A binder for this site on the Bacillota YprB ribonuclease H-like domain-containing protein has to satisfy mixed chemistry: aspartates, glutamates and arginines lie among hydrophobic and aromatic side chains. Every structure and change in binding here is predicted rather than measured.

Target: MSIFERLNKIKSRRDSPGPKRETDQSPGVIPGGREITGTLGSFLLFESAEPDCCCLPIFTGGLAGNLKLIRGIGPVTEERLKEEGLATLESLLDHPRWGSQAHLVKRLIEEKRTAEIRRLGAPDRDLLCFFAPRDIVFLDIESTGLWASQPLFLIGLLYPDGNKMVAQQFFARHYSEEKALLEAVHRRLKDFSVIVTFNGKRFDIPYMEGRSVEHRLFHRYRHFQVDLLHHARRHFSPVLPDCRLATLEERVLGVIRKDDIPGHLIPETYHRFVRTRDQGLILPVISHNRTDLLSMARLFYLVGEKTVETGGGTQQTGV

Starting minibinder: IRIENASDIFEYLKSLLEYRADDYTIEQLYDIFNRYMKLMKENGASEEMLNKAREAFEEAIKKLQ

In silico complex, binder last:
């Protein structure tokens, strides 16, 4: 039965004289989920290994060769200096004009002062050299609305574990489980230094922070954020009709989803699940969230690989 | 949730009106509608799209009466 048929069946039930379903039952097991109980309550955890997802690239950096980090060096000046054989910040240390700024920037890099280097204009791909693949988590939420006045109910995390990616999906079976879910995710995210999202800098992270305020948790996320929508627009906007994740999947990744739930139906689908406990409503939502995470990881790899190849041509150390 | 443009926001509004309109008072629905319209406009909605949203809202209100 499709999600549309399930939603229509519930909607038409208003006209049928039938027995009321019991909605105040003990938290149940949904296939693939495990109950977690903490000090703030319980939630459901889905865990899966994703062996078919690509491993994340190792970013070897481009900071040493990014002369534009020096105030007063733009793209034209950088190209000229490199043509003169001054290809690295180190090559500029004794330069009569640029030497003092080169020392400053080199010191920031040695001290791994990521936020300050970003303010100098370093791109995300250059800054990712400060992080190992194990420091990176992909994050995607499912919410019941477009504003944090409405609860969220699913937070999916995807991260590398050895030669595979692992998904952990934190699911609230009822609105009362959101607080425990938020606390568990907050603790889990301390294990990572980089959060990768798709539009999550403007949506997912502020949404989670806003919901934490509603529960008096007051969470703040100070991770290094990489927003794949920003990067997708820079890479593909000239050649694609839009940068929706589905468009990127089809046109860039060569992936076509079968029977995926439309995003705009997810809020009502969750509300109906809470009322009916029909696992057939919610399993497609959990699958949708996991598939989004996998596509984000593939997109991150593809953009990272292309950036390394491009940067390698201009940032090679002369091996 | 995936929101790139005003059309995506309109799909969320249409879904809310189709499945959840009965959960709100008329006053609440006007407030929700106004928030969606503002967000669509901020995301570049054409006047044609805004008019379609008004029509969808008016039809949903009629069904509740």
């Amino acid at each position: 039965m499709s999600i549309f048929e399930r939603l229509n069946k519930i909607k038409s039930r208003r006209d049928s004289p039938g027995p009321k379903r019991e909605t105040d039952q003990s938290p149940g097991v949904i296939p693939g989920g495990r109950e977690i109980t903490g000090t703030l309550g319980s939630f459901l955890l889905f865990e899966s290994a994703e062996p078919d997802c690509c491993c994340l690239p190792i970013f070897t950096g481009g900071l040493a060769g990014n002369l534009k980090l020096i105030r007063g060096i733009g793209p034209v000046t950088e190209e000229r200096l490199k043509e003169e054989g001054l290809a690295t910040l180190e090559s500029l240390l004794d330069h009569p004009r640029w030497g003092s700024q080169a020392h400053l920037v080199k010191r920031l890099i040695e001290e791994k002062r990521t936020a300050e280097i970003r303010r100098l204009g370093a791109p995300d791909r250059d800054l990712l050299c400060f992080f190992a693949p194990r420091d990176i988590v992909f994050l995607d939420i499912e919410s019941t609305g477009l504003w944090a006045s409405q609860p969220l109910f699913l937070i999916g995390l995807l991260y590398p574990d050895g030669n595979k990616m692992v998904a952990q999906q934190f699911f609230a079976r009822h609105y009362s489980e959101e607080k425990a879910l938020l606390e568990a995710v907050h603790r889990r995210l301390k294990d990572f230094s980089v959060i990768v999202t798709f539009n999550g800098k403007r949506f997912d992270i502020p949404y989670m922070e806003g919901r934490s305020v509603e529960h008096r948790l007051f969470h703040r996320y100070r991770h290094f954020q990489v927003d794949l929508l920003h990067h997708a627009r820079r890479h593909f906007s000239p050649v694609l009709p839009d940068c929706r994740l589905a468009t990127l999947e089809e046109r860039v990744l060569g992936v076509i989803r079968k029977d995926d739930i439309p995003g705009h139906l997810i809020p009502e689908t969750y509300h109906r699940f809470v009322r009916t406990r029909d696992q057939g409503l919610i399993l497609p939502v959990i699958s949708h969230n996991r598939t989004d995470l996998l596509s984000m990881a593939r997109l991150f790899y593809l953009v990272g690989e292309k950036t390394v190849e491009t940067g390698g041509g201009t940032q090679q150390t002369g091996v | 949730i995936r929101i790139e443009n005003a059309s995506d926001i309109f799909e969320y509004l249409k879904s809310l009106l189709e499945y959840r309109a009965d959960d709100y008072t008329i006053e609440q629905l006007y407030d929700i509608f106004n928030r969606y319209m503002k967000l669509m406009k901020e995301n570049g909605a054409s006047e044609e799209m805004l008019n379609k949203a008004r029509e969808a809202f008016e039809e949903a209100i009629k069904k509740l009466q």

The binder meets the site with an N-terminal loop and two helices. Mutations are always in the binder, and target residues are identified as such.

Step 1 engineers in E11Q and R35Q, which are predicted to preserve binding. Both glutamines keep the old contacts, Q11 with target H264 and Q35 with target W147, so neither charge seems essential. The starting design stays.

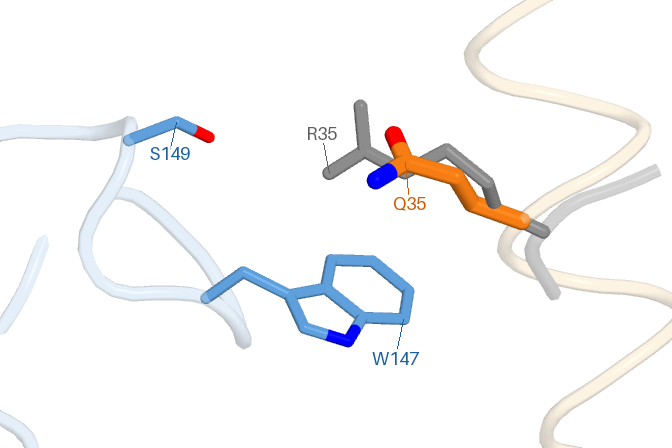
R35Q near target W147 and S149, with the old side chain gray, the new one orange and target residues blue. Dashes in these pictures mark polar contacts in a single prediction; the description keeps to bonds found in a majority of the models.

Step 2 is I1V, E4Q and Y36W, and computed binding goes sharply downward. V1 gains backbone hydrogen bonds to target I141 and E142 but leaves target L146. Q4 gives up a negative charge beside target R244, a plausible cost, while W36 keeps the tyrosine's partners.

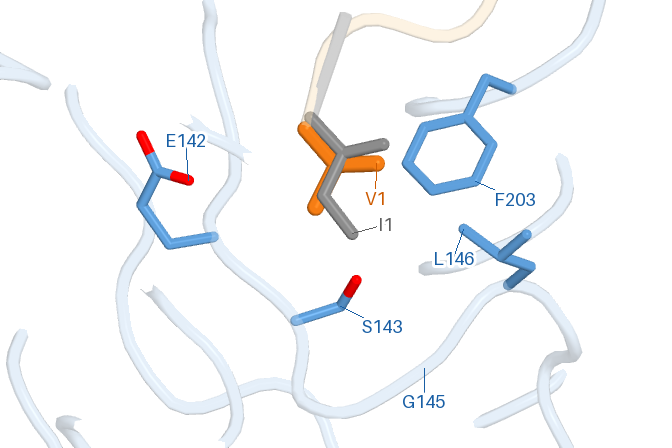
I1V beside target S143, L146 and F203.

In step 3, I1M and E18K render the binder more potent in the prediction. M1 makes the same backbone bonds as valine did and also reaches target P267, perhaps thanks to its longer, flexible side chain. K18 has no lasting contact, though its contribution can't be separated. This becomes the best design so far.

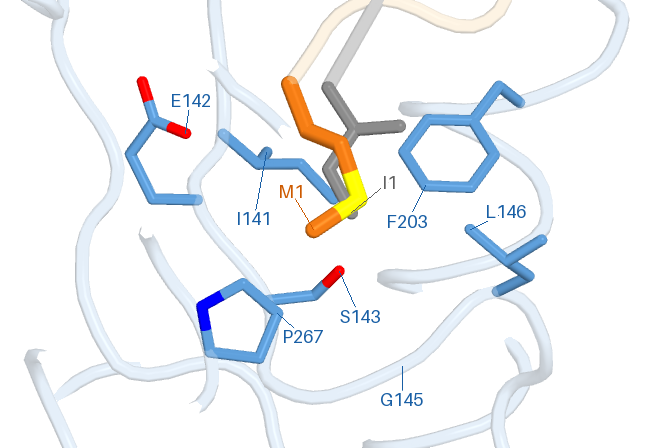
I1M among target I141, E142, F203 and P267.

Engineered into that design, step 4's E4Q and Y19N greatly loosen predicted binding. Q4 loses target R233 and R244, the small, polar N19 loses target L265, and the binder shifts. Either mutation could be responsible.

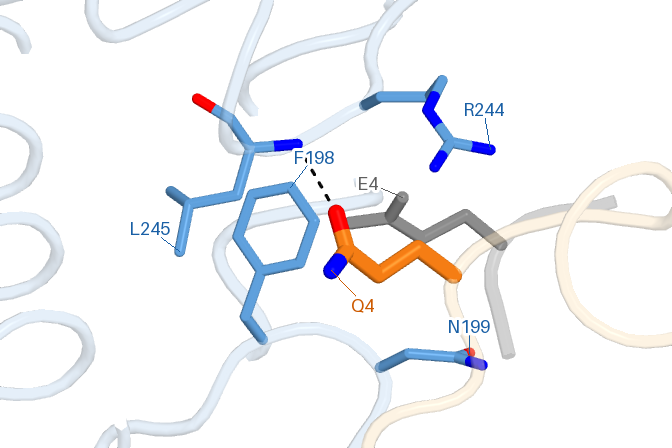
E4Q near target F198, R244 and L245.

Step 5 combines R2W, Y12F and Y19L, and expected binding falls steeply. No reliable placement emerges, so only the old contacts offer clues. Tryptophan cannot replace R2's salt bridge to target D292, which makes it a suspect.

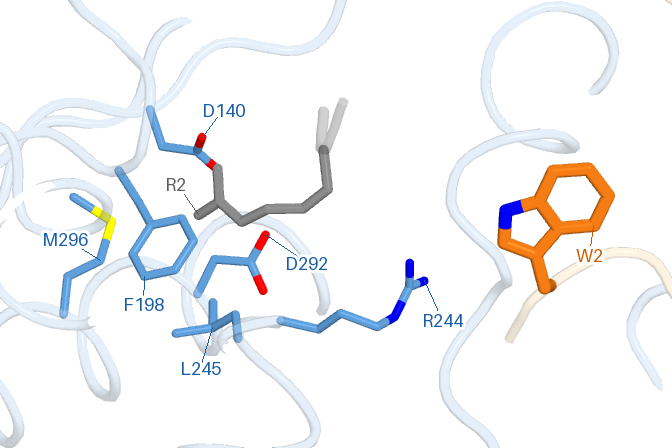
R2W overlaid on the earlier pose, near target D140, F198 and D292.

Step 6's I3R, S15V and L39M leave the binder far less potent as modelled, with its position uncertain. Arginine would put a charge where I3 lies against target L146 and F203, and valine lacks the hydroxyl that S15 offers target H264.

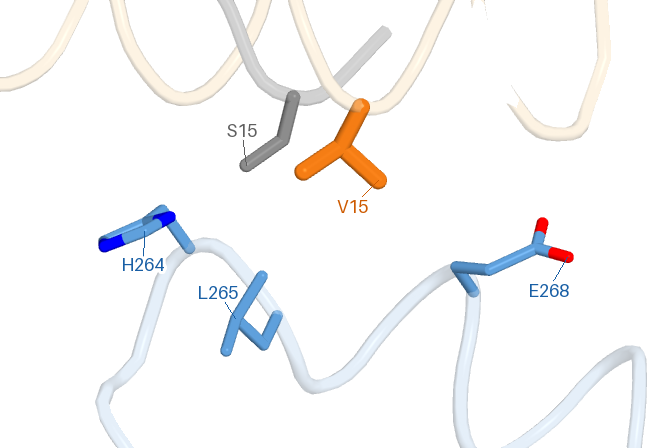
S15V overlaid on the earlier pose, near target H264 and L265.

Step 7 introduces Y19F and Y36F, which are predicted to weaken binding greatly. Y19 rested on target L265 and E268, and Y36 on target L146 and W147. The new complex is unreliable, and those contacts don't explain why removing hydroxyls costs so much.

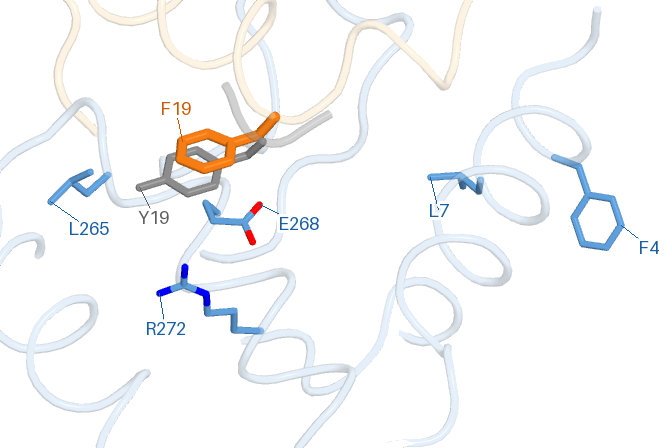
Y19F near target L265, E268 and R272.

With R2G, D8H and Y12N in step 8, computed binding drops a long way. The salt bridges to target D292 and R244 disappear, along with the ring against target L146 and P267. The binder settles elsewhere, with H8 on target T60.

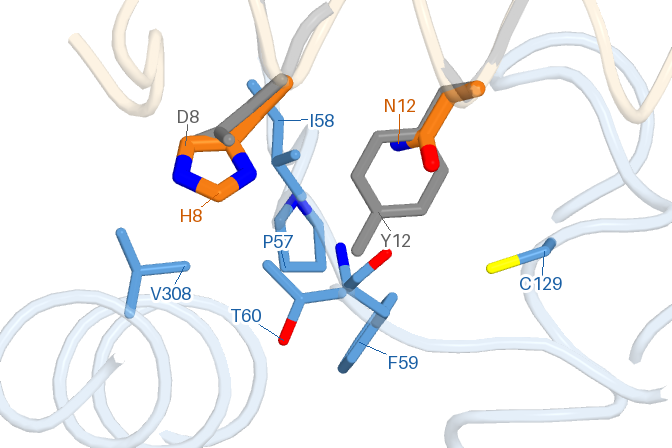
Y12N and D8H near target F59, T60 and C129, with the two binders superimposed.

In step 9, Y19F and R35M make the binder neither more nor less potent by prediction. F19 keeps target E268 but loses L265, and M35 still lies on target W147. Y19F can evidently be tolerated, which casts suspicion on Y36F in step 7. The step 3 design stays.

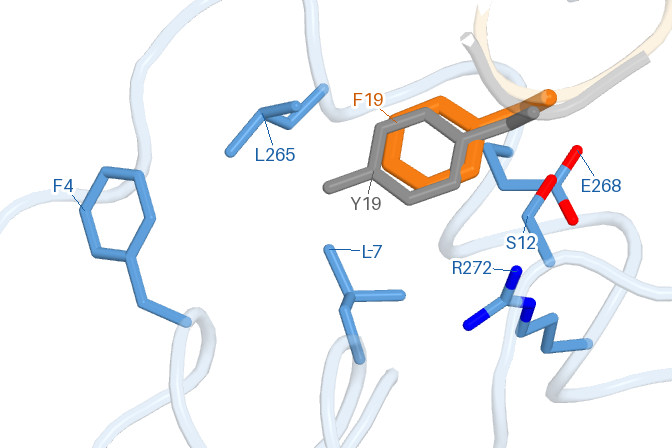
Y19F beside target L7, L265 and E268.

Step 10 adds I9W and N43A, loosening modelled binding severely. The original residues only graze target L146 and R202, respectively, and the variant has no dependable pose. A bulky tryptophan might disturb the binder's own packing, but that is a guess.

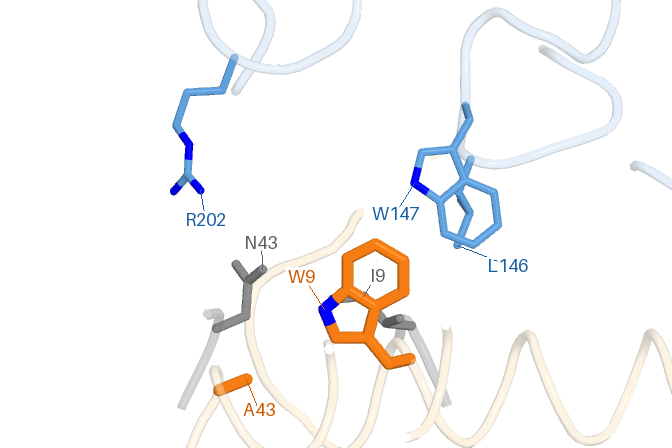
I9W and N43A near target L146, W147 and R202.

Step 11 pairs E11R with R35H, and predicted binding heads sharply down. H35 keeps target W147. R11 still touches target H264 but brings positive charge close to target R244, so repulsion is a likely factor. Binder R2 also loses target L245.

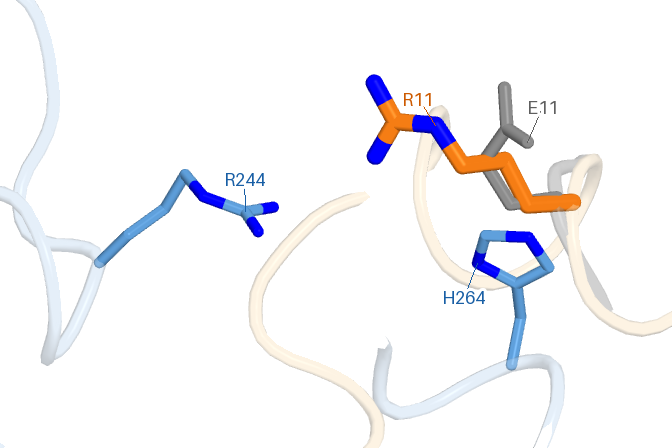
E11R beside target R244 and H264.

In step 12, E4D, S15Y and R35L render the binder much less potent in the calculation, without a trustworthy pose. Aspartate may be too short for E4's hydrogen bond to the target L245 backbone, and tyrosine too large for S15's place against target H264.

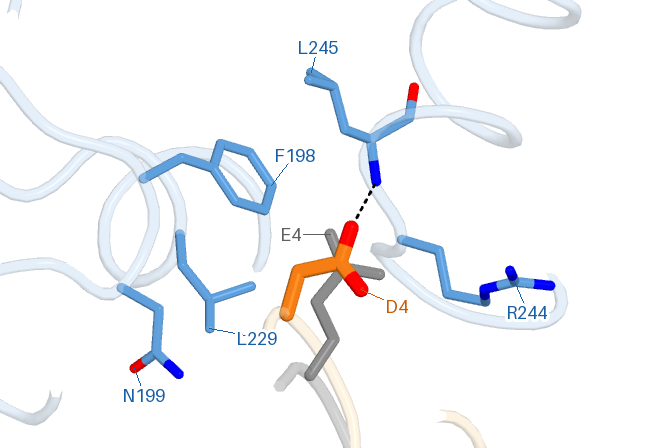
E4D near target F198, R244 and L245.

Engineered into the best design so far, step 13's S7E, E11Q and Y19F tighten predicted binding. F19 now touches target L7 and K11 as well as L265 and E268, while Q11 stays on target H264. E7 has no stable partner, and binder R20 comes near the like-charged target R275. E11Q and Y19F each appeared in neutral steps, so the gain may need S7E or the combination. All three are carried forward.

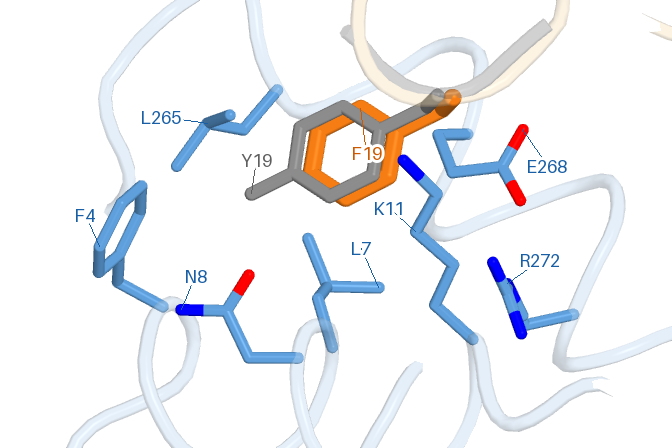
Y19F among target L7, K11, L265 and E268.

Step 14 is N5D and Y12F, and computed binding goes upward. D5 turns a hydrogen bond with target R244 into a salt bridge. F12 keeps target L146, G263 and H264 and picks up P267, suggesting that the ring matters more than the hydroxyl. Either may help, and this is now the best design so far.

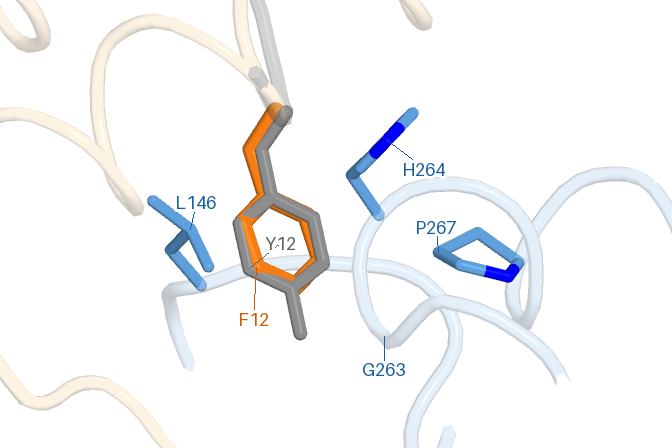
Y12F among target L146, G263, H264 and P267.

Step 15's F12L, R20M and L39F make the binder far less potent in the prediction. L12 loses target G263, and M20 loses both a salt bridge to target E268 and contact with target H271. Binder S15 also drops a hydrogen bond to target H264. F39 adds target L146, apparently too little to compensate.

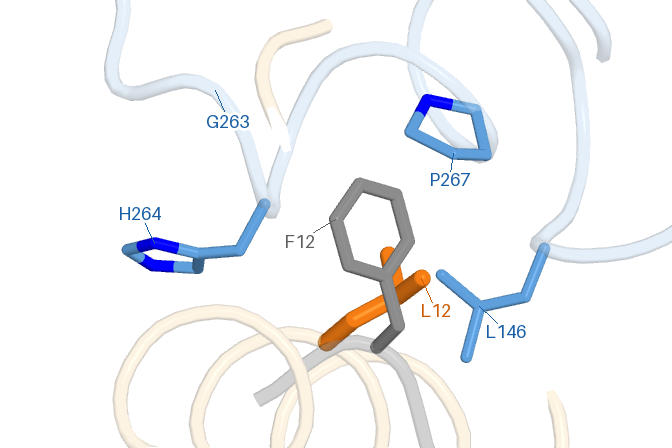
F12L among target L146, G263, H264 and P267.

Step 16 introduces D22R and Y24K, which greatly loosen expected binding and leave the pose unresolved. Neither original residue touches the target consistently, so contacts offer no explanation. Added positive charge or a disturbed fold are possibilities.

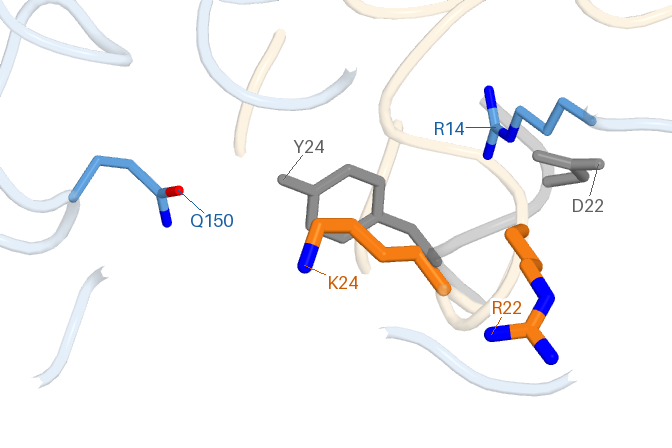
D22R and Y24K overlaid on the earlier pose, near target R14 and Q150.

For step 17's R2Y, I3Q and F12M, modelled binding falls steeply, with no credible placement. Together they remove the charge facing target D292, the hydrophobic side chain against target F203 and the ring on target P267, so no single cause stands out.

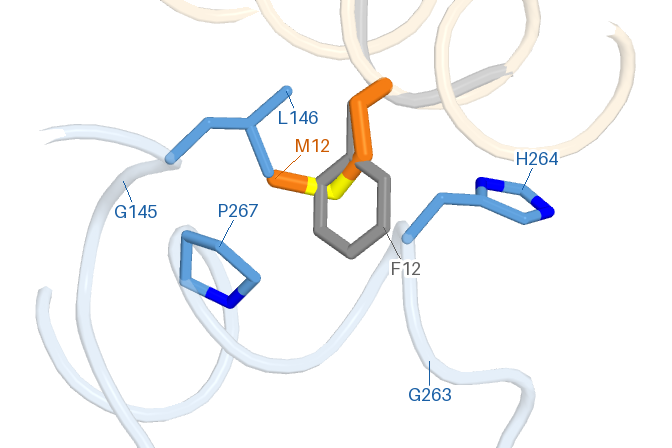
F12M overlaid on the earlier pose, near target L146, H264 and P267.

The best design overall comes from step 14 and carries I1M, N5D, S7E, E11Q, Y12F, E18K and Y19F. It is predicted to bind far better than the start, through a confidently modelled interface.

Final sequence: MRIEDAEDIFQFLKSLLKFRADDYTIEQLYDIFNRYMKLMKENGASEEMLNKAREAFEEAIKKLQ

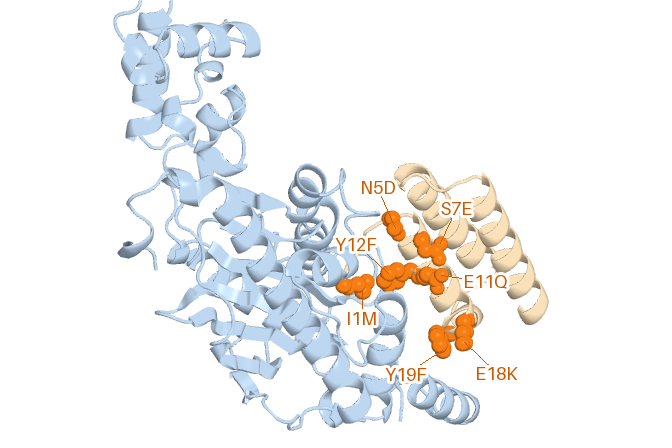
The final complex, with the target pale blue, the binder pale orange and side chains that differ from the start as orange spheres.

So what does this target want? Mutations always came in groups, so each preference is an inference. In the binder's N-terminal loop, the predictions favor methionine at 1, with its backbone bonded to target D140 through E142, arginine at 2 for target D292, and hydrophobic isoleucine at 3 against target L146 and F203. They also favor acids around target R244, supplied by E4, D5 and D8.

Along the first helix, they favor an aromatic ring at 12, a small hydrogen-bonding serine at 15 for target H264, a ring at 19 near target L265, and arginine at 20 for target E268. On the second, Y36 and L39 cover target W147 and are best left alone, while position 35 accepts glutamine or methionine.

The predictions argue against positive charge near target R244, stripping away salt bridges, and replacing the rings at 12 and 19 with small polar side chains. Even positions with little or no target contact, such as 9, 22, 24 and 43, can't be assumed free to change.